The starting design is a 68-residue minibinder that lays its first helix across a largely hydrophobic face of its target and pairs its second strand with the edge of the target's sheet. The target is a Kribbella protein containing the allosteric (dimerisation) domain of 2-isopropylmalate synthase, LeuA. None of these binders was made or tested; all structures and binding effects are predictions.

Target sequence: MTEPSTSWQLDAITYSGGTQDGPRANVKLSRAAEQVQAEGSGTGLVDAVCNSISQATSVEARVVAFRAYSVGPGSEAVGEVELEVELPGRRVAVRASSTDVVEAAGLALVAALNQYNAKRPARG

Starting binder sequence: SSTVRLKSPLAALDMFAQLHKQGGRPEFIHEDGIFTMQALDPDITGTVNYTDDDGKERTLEVKPKNEN

The two are predicted to dock like this:
Amino acid sequence: MTEPSTSWQLDAITYSGGTQDGPRANVKLSRAAEQVQAEGSGTGLVDAVCNSISQATSVEARVVAFRAYSVGPGSEAVGEVELEVELPGRRVAVRASSTDVVEAAGLALVAALNQYNAKRPARG
Amino acid sequence: SSTVRLKSPLAALDMFAQLHKQGGRPEFIHEDGIFTMQALDPDITGTVNYTDDDGKERTLEVKPKNEN
């Protein structure tokens, strides 16, 4: 009986897209000793990353609302992303940030998965 | 600020990512198929192309907040 809940970590994102090749992404995630990888496509880079994360974790997660804004000066500003994510049976609210907004969205979606999975009651 | 009808939150978030990468300082809020956006720095504006819900190509101009 030693199985506490474990959190997903987003280990790597790569993405690309051009006029001949639409947006694509590859993600690597881990939790405890489990490592997963997937790639996907989408109508944009954020969509492709989110699809890749859903594929890698086998969990359907849908962004249903968001607020996003830039913080800080110049081209090194941080993108703050707040998401409302619908997962099987409930919605969760999460936030993440990165200077790369595509990464921030991926981190937020992983945070949503972790909140969704953190349903186990603490032992007395 | 601009208000746009767009069903997909991810399409709107991709537009935010594009403007942020261009050095813009936007704020986007997407709820119930509608989003608003504005540039937070009055000296920085941007444009983004997107396909609306009817499949029509559009260009959106991000404008600064009212300066008064």

Along the binder's helix, P9, L10, A12, L13, F16 and A17 cover a surface that includes target V46, V63, F66 and V101, while binder D14 and H20 supply hydrogen bonds. In the binder's strand, P26 and F28 pair through their backbones with target S70 and A68. Each design below is made from, and compared with, the best so far, called the parent.

Problem. Does L13S/R25T bind the target more tightly or more loosely than the starting design?

Solution. Far more loosely, by prediction, so the start remains the parent. Binder L13 rests against target V46, F66 and V81, and the binder's loop residue R25 hydrogen-bonds to the backbone of target G72. The variant cannot be placed reliably. Serine is probably too small and polar for that hydrophobic patch, but either substitution could contribute.

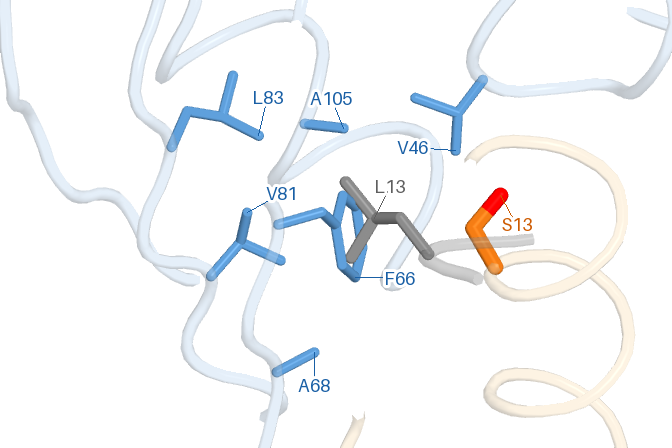
L13S beside target V46, F66 and V81, with the old side chain in gray, the new one in orange and target residues in blue. Throughout, dashed lines are the polar contacts of just the one model drawn; a bond that most other predictions lack is treated as absent in the text.

Problem. Is F28N a better binder, a worse one, or equivalent?

Solution. A far worse binder, as modelled, and it is set aside. Binder F28 leans on target F66 while its backbone pairs with target A68. With asparagine, no dependable bound arrangement emerges. A polar amide may be a poor neighbour for the aromatic ring, and asparagine is also a weak strand former.

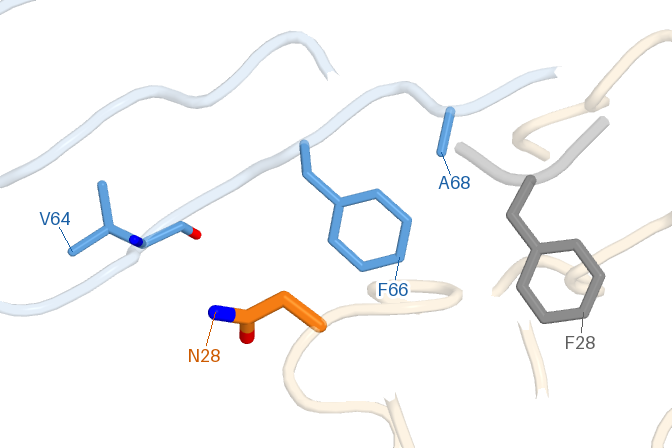
F28N, laid onto the parent's pose, with target V64, F66 and A68.

Problem. Would F16A/L40Y lose grip on the target?

Solution. Yes, its predicted grip loosens, and neither substitution is kept. Binder F16 spreads over target A68, Y69 and V101, whereas alanine only grazes target F66 and A68. Binder position 40, in a loop, makes no lasting contact as either residue. The missing ring is the likelier cause, though this pair does not isolate it.

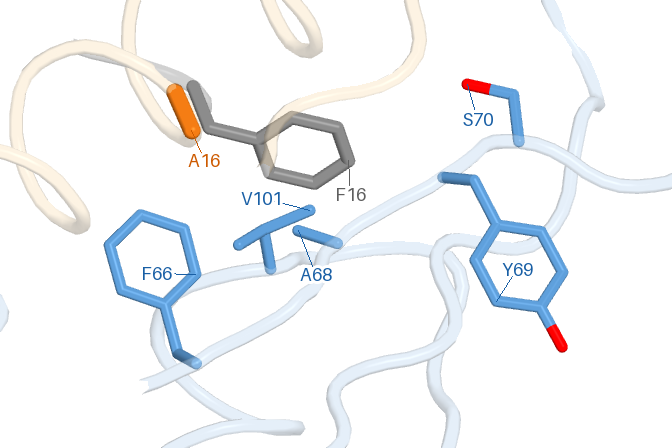
F16A with target F66, A68, Y69 and V101.

Problem. Does L13P hold the target more tightly or more loosely than the parent?

Solution. Much more loosely in the prediction, so leucine stays. Its contacts with target V46, F66 and V81 give way to a complex too uncertain to interpret. Proline lacks both leucine's reach and a backbone amide hydrogen, so it probably distorts the helix while leaving the patch uncovered.

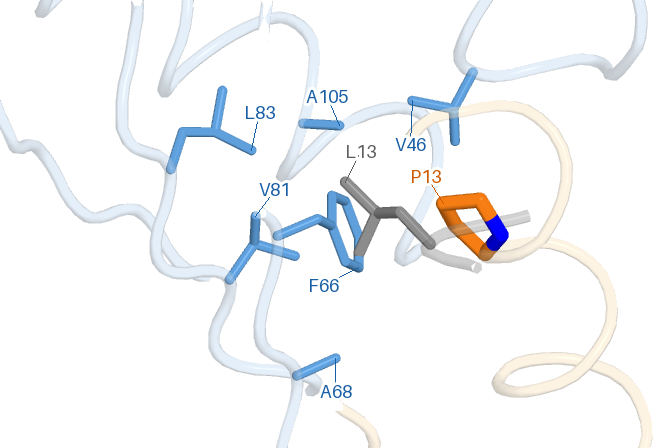
L13P with target V46, F66, V81 and L83.

Problem. How does F16I rate: better, worse or equivalent?

Solution. Far worse in computed binding, and the parent stands. The binder's phenylalanine lies against target A68, Y69 and V101, but the isoleucine design finds no convincing position. Hydrophobicity alone appears insufficient. Isoleucine branches close to the backbone and may fit this helical site awkwardly, which could explain why the alanine-containing design suffers less.

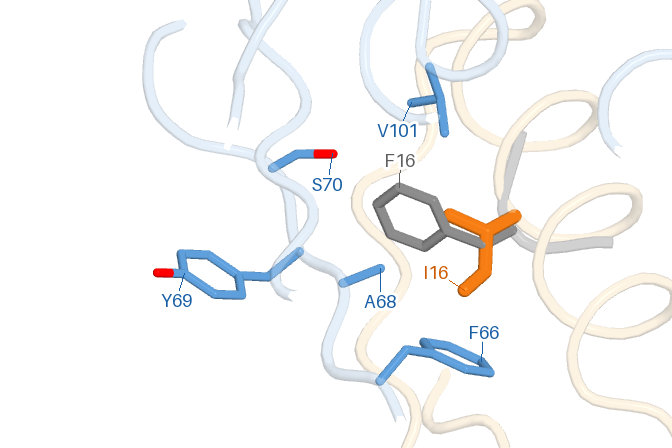
F16I with target A68, Y69 and V101.

Problem. If P9M/H30Y were made, would its grip weaken?

Solution. Yes, it is expected to weaken sharply, and both substitutions are dropped. Binder P9, early in the helix, nestles against target V63, V64 and F66, while binder H30 only brushes target F66 from the strand. The variant has no trustworthy placement, so contacts cannot show which substitution does the harm.

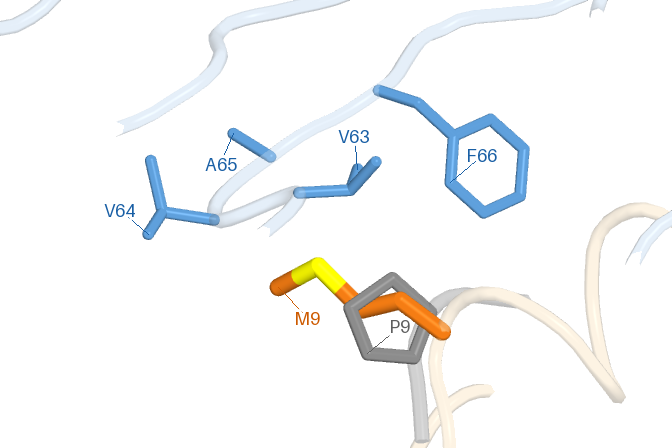
P9M with target V63, V64 and F66.

Problem. Is P26L a tighter or a looser binder than the parent?

Solution. Tighter, by prediction, and it becomes the parent. Binder position 26 keeps its backbone pairing with target S70 and adds another backbone hydrogen bond to that residue. The backbone of binder G24 also bonds to target S70, although binder H20 loses its bond to target T99. Leucine has the amide hydrogen that proline lacks, so the gain plausibly comes from more complete strand pairing.

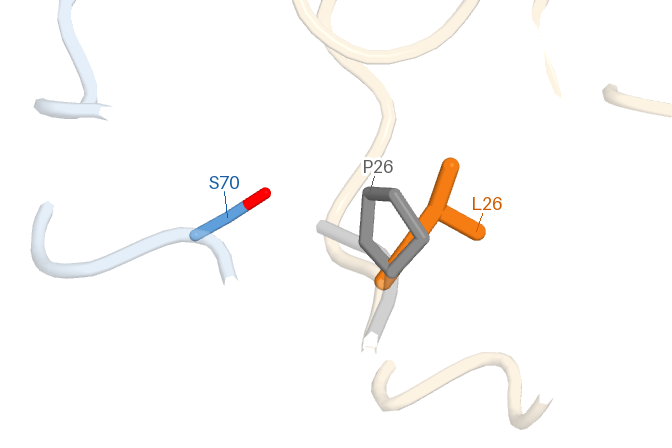
P26L with target S70.

Problem. With L26 in place, is L13M better, worse or equivalent?

Solution. Worse in predicted binding, so it is not kept. Methionine retains leucine's contacts with target V46 and F66 and reaches target L83, but binder L10 loses touch with target C50. The longer, more flexible side chain may shift the helix and cost more to hold still than its extra reach repays.

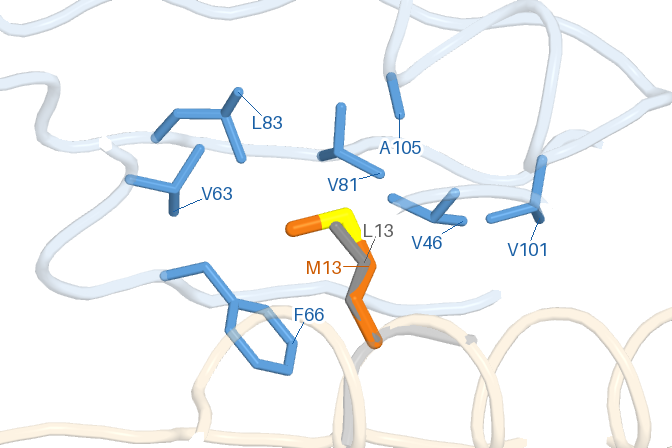
L13M with target V46, F66 and L83.

Problem. Would H20Q loosen the binder's hold?

Solution. Yes, the modelled hold loosens greatly, and histidine stays. From the helix, binder H20 hydrogen-bonds to target S70 and the backbone of A77, and fits among target S70, A77, V78 and V101. Glutamine keeps only the A77 bond and the V101 contact. A flexible amide apparently cannot replace a ring that fills this niche while bridging the target's strand and loop.

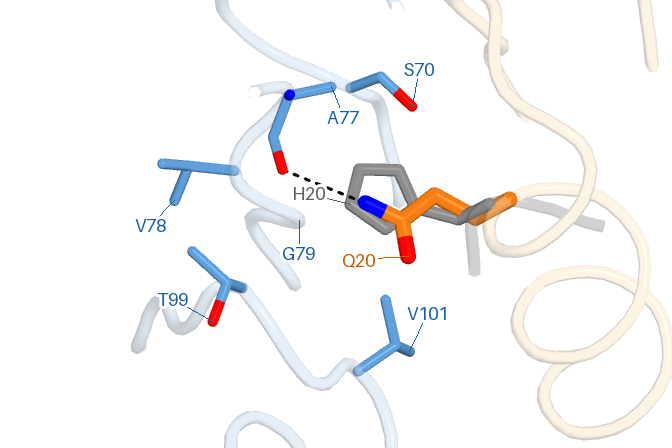
H20Q with target S70, A77, V78 and V101.

Problem. Does F28A bind more tightly or more loosely than the parent?

Solution. More tightly, as computed, and it joins P26L in the parent. Alanine preserves the backbone pairing with target A68 but gives up contact with target F66, which binder F35 now meets from the third strand. Binder H20 regains its bond to target T99, while binder P9 leaves target F66 and binder E27 loses a salt bridge to target R67. A small nonpolar residue may let the surfaces settle together without the polarity that asparagine brings.

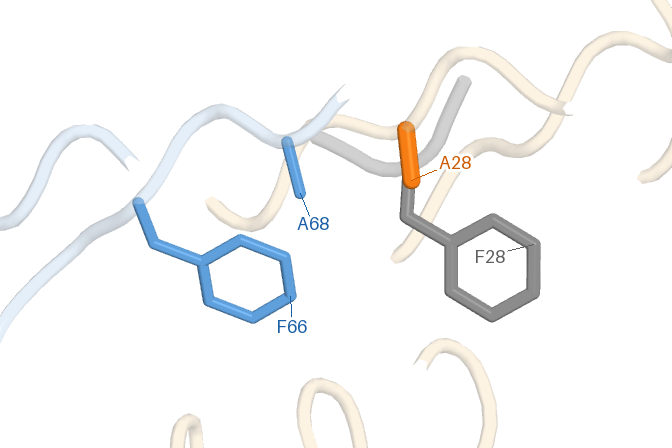
F28A with target F66 and A68.

Problem. Does I29E make a better, a worse or an equivalent binder?

Solution. A roughly equivalent one, by prediction, so the parent is unchanged. Binder I29 lies against target R67 across the paired strands. Glutamate maintains that contact and adds a salt bridge. The attraction may be offset by the cost of drawing charged groups away from water, or by losing a good strand former.

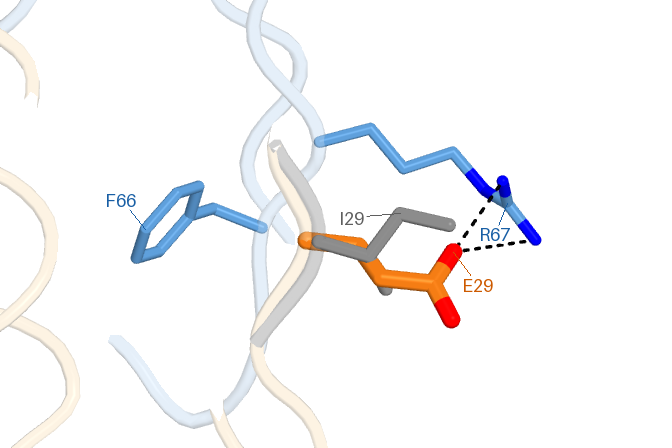
I29E with target F66 and R67.

Problem. Would A28E cost the binder some of its grip?

Solution. Yes, the computed grip slackens, and alanine remains. Glutamate keeps the backbone bond to target A68 and touches target F66, but binder F35 loses its contact with that ring. Binder P9, L10 and E27 gain contacts with target F66, V46 and R67, respectively, without making up the difference. As with asparagine, a polar group seems unwelcome beside target F66.

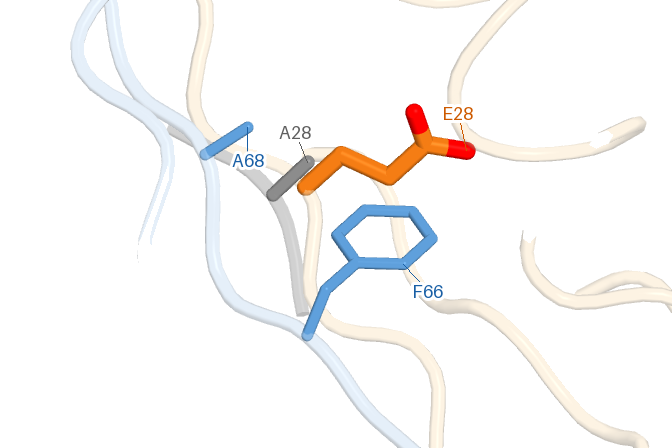
A28E with target F66 and A68.

Problem. Is binding tighter or looser with D14I?

Solution. Looser, in the prediction, so aspartate is retained. Binder D14 sits against target G44 and V46 and hydrogen-bonds to the backbone of target L45 and V46. Isoleucine keeps only a nonpolar contact with V46. A target helix begins here, exposing backbone amides that a carboxylate can cap, and losing that cap probably explains the decline.

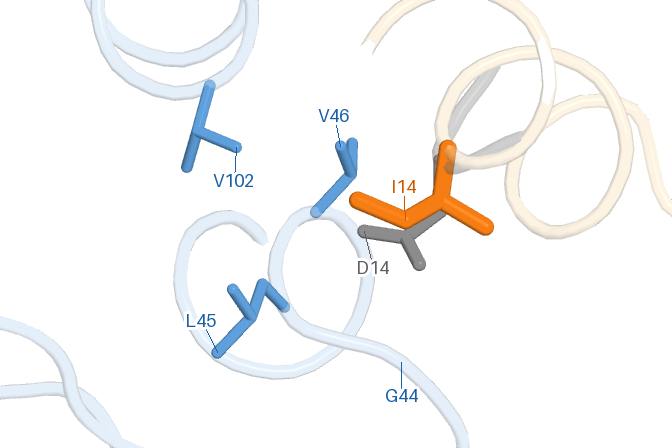
D14I with target G44, L45 and V46.

Problem. Is K21R/G24L better than the parent, worse, or equivalent?

Solution. Better in modelled binding, and both substitutions pass into the parent. Binder K21, on the helix, has no stable partner, whereas arginine hydrogen-bonds to target Y15 and forms a salt bridge with target D100. In the binder's loop, position 24 exchanges its backbone bond to target S70 for a glancing touch. Arginine's broad charged group is the likelier source of the gain, but neither substitution is tried alone.

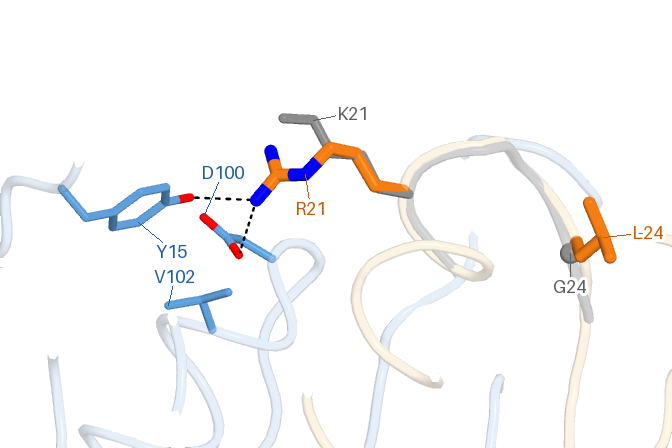
K21R/G24L with target Y15, D100 and V102.

Problem. If P9Y were made, would it lose grip?

Solution. Yes, the predicted loss is large, and proline stays. Binder P9 touches target V63 and V64. Tyrosine keeps these contacts, reaches target A65 and hydrogen-bonds to the backbone of target V64, while binder L10 parts from target C50. The contacts alone do not explain so large a drop. Perhaps compact proline seats the start of the helix in a way that bulkier residues cannot, which would also fit P9M/H30Y.

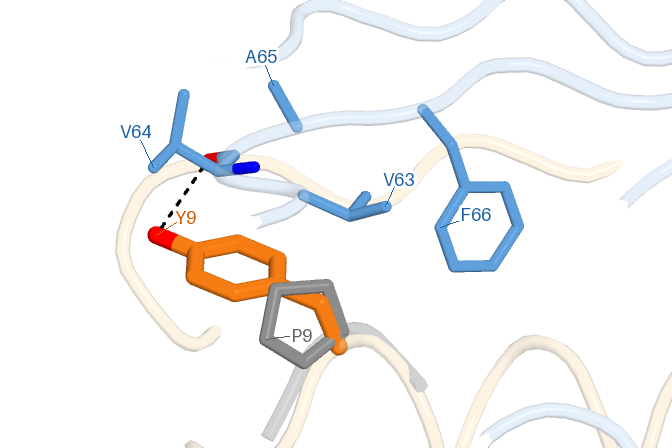
P9Y with target V63, V64 and A65.

Problem. Does E31R bind more tightly or more loosely than the parent?

Solution. Neither; it is predicted to bind about as well, and the parent stands. Binder E31, on the second strand, just skims target A65, while arginine forms a salt bridge with target E84. As with I29E, an added charge pair brings no clear benefit, possibly because water competes for it at the interface's edge.

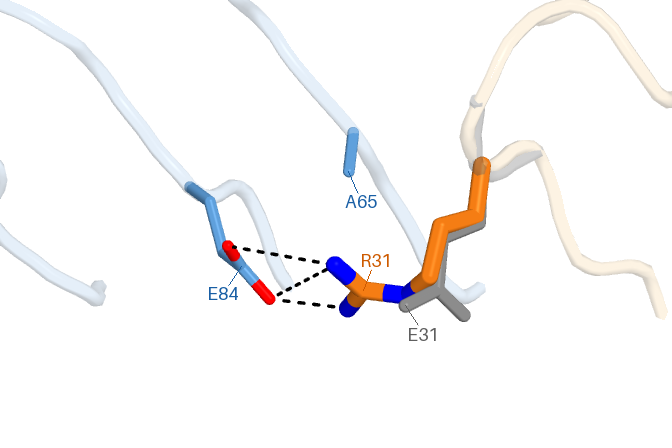
E31R with target A65 and E84.

The best design of the series is K21R/G24L/P26L/F28A. It is predicted to bind far better than the start, and its interface is modelled with confidence.

Final binder sequence: SSTVRLKSPLAALDMFAQLHRQGLRLEAIHEDGIFTMQALDPDITGTVNYTDDDGKERTLEVKPKNEN

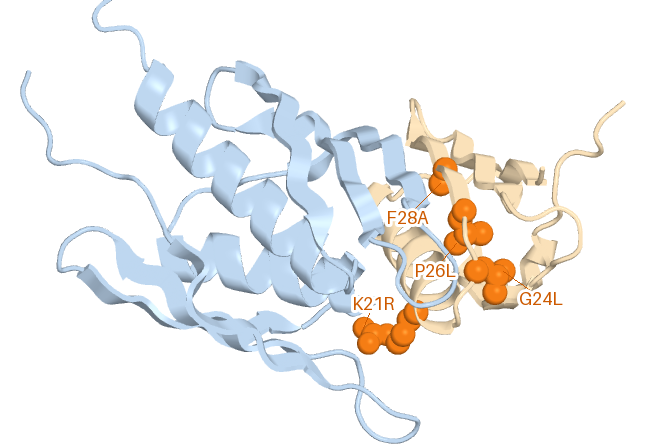
The whole final complex, with the target in pale blue, the binder in pale orange and the side chains that differ from the start as orange spheres.

Against this target, the predictions favor a helix with closely fitted nonpolar side chains: compact P9 against target V63 and V64, L13 against target V46 and F66, and aromatic F16 over target A68, Y69 and V101. They also favor specific polar anchors, with binder D14 capping the target helix at L45 and V46, and binder H20 bridging target S70 and A77. Binder R21, reaching target Y15 and D100, is favored in combination with L24.

Along the binder's strand, the predictions prefer a residue at 26 whose backbone can pair fully with target S70, and a small nonpolar one at 28, which appears to leave room for binder F35 to meet target F66. They argue against proline at binder positions 13 and 26, polar residues at 28, bulk at 9 and a hydrophobic replacement at 14. Even the mild-looking L13M, F16I and H20Q weaken predicted binding, while extra salt bridges from binder positions 29 and 31 leave it about the same.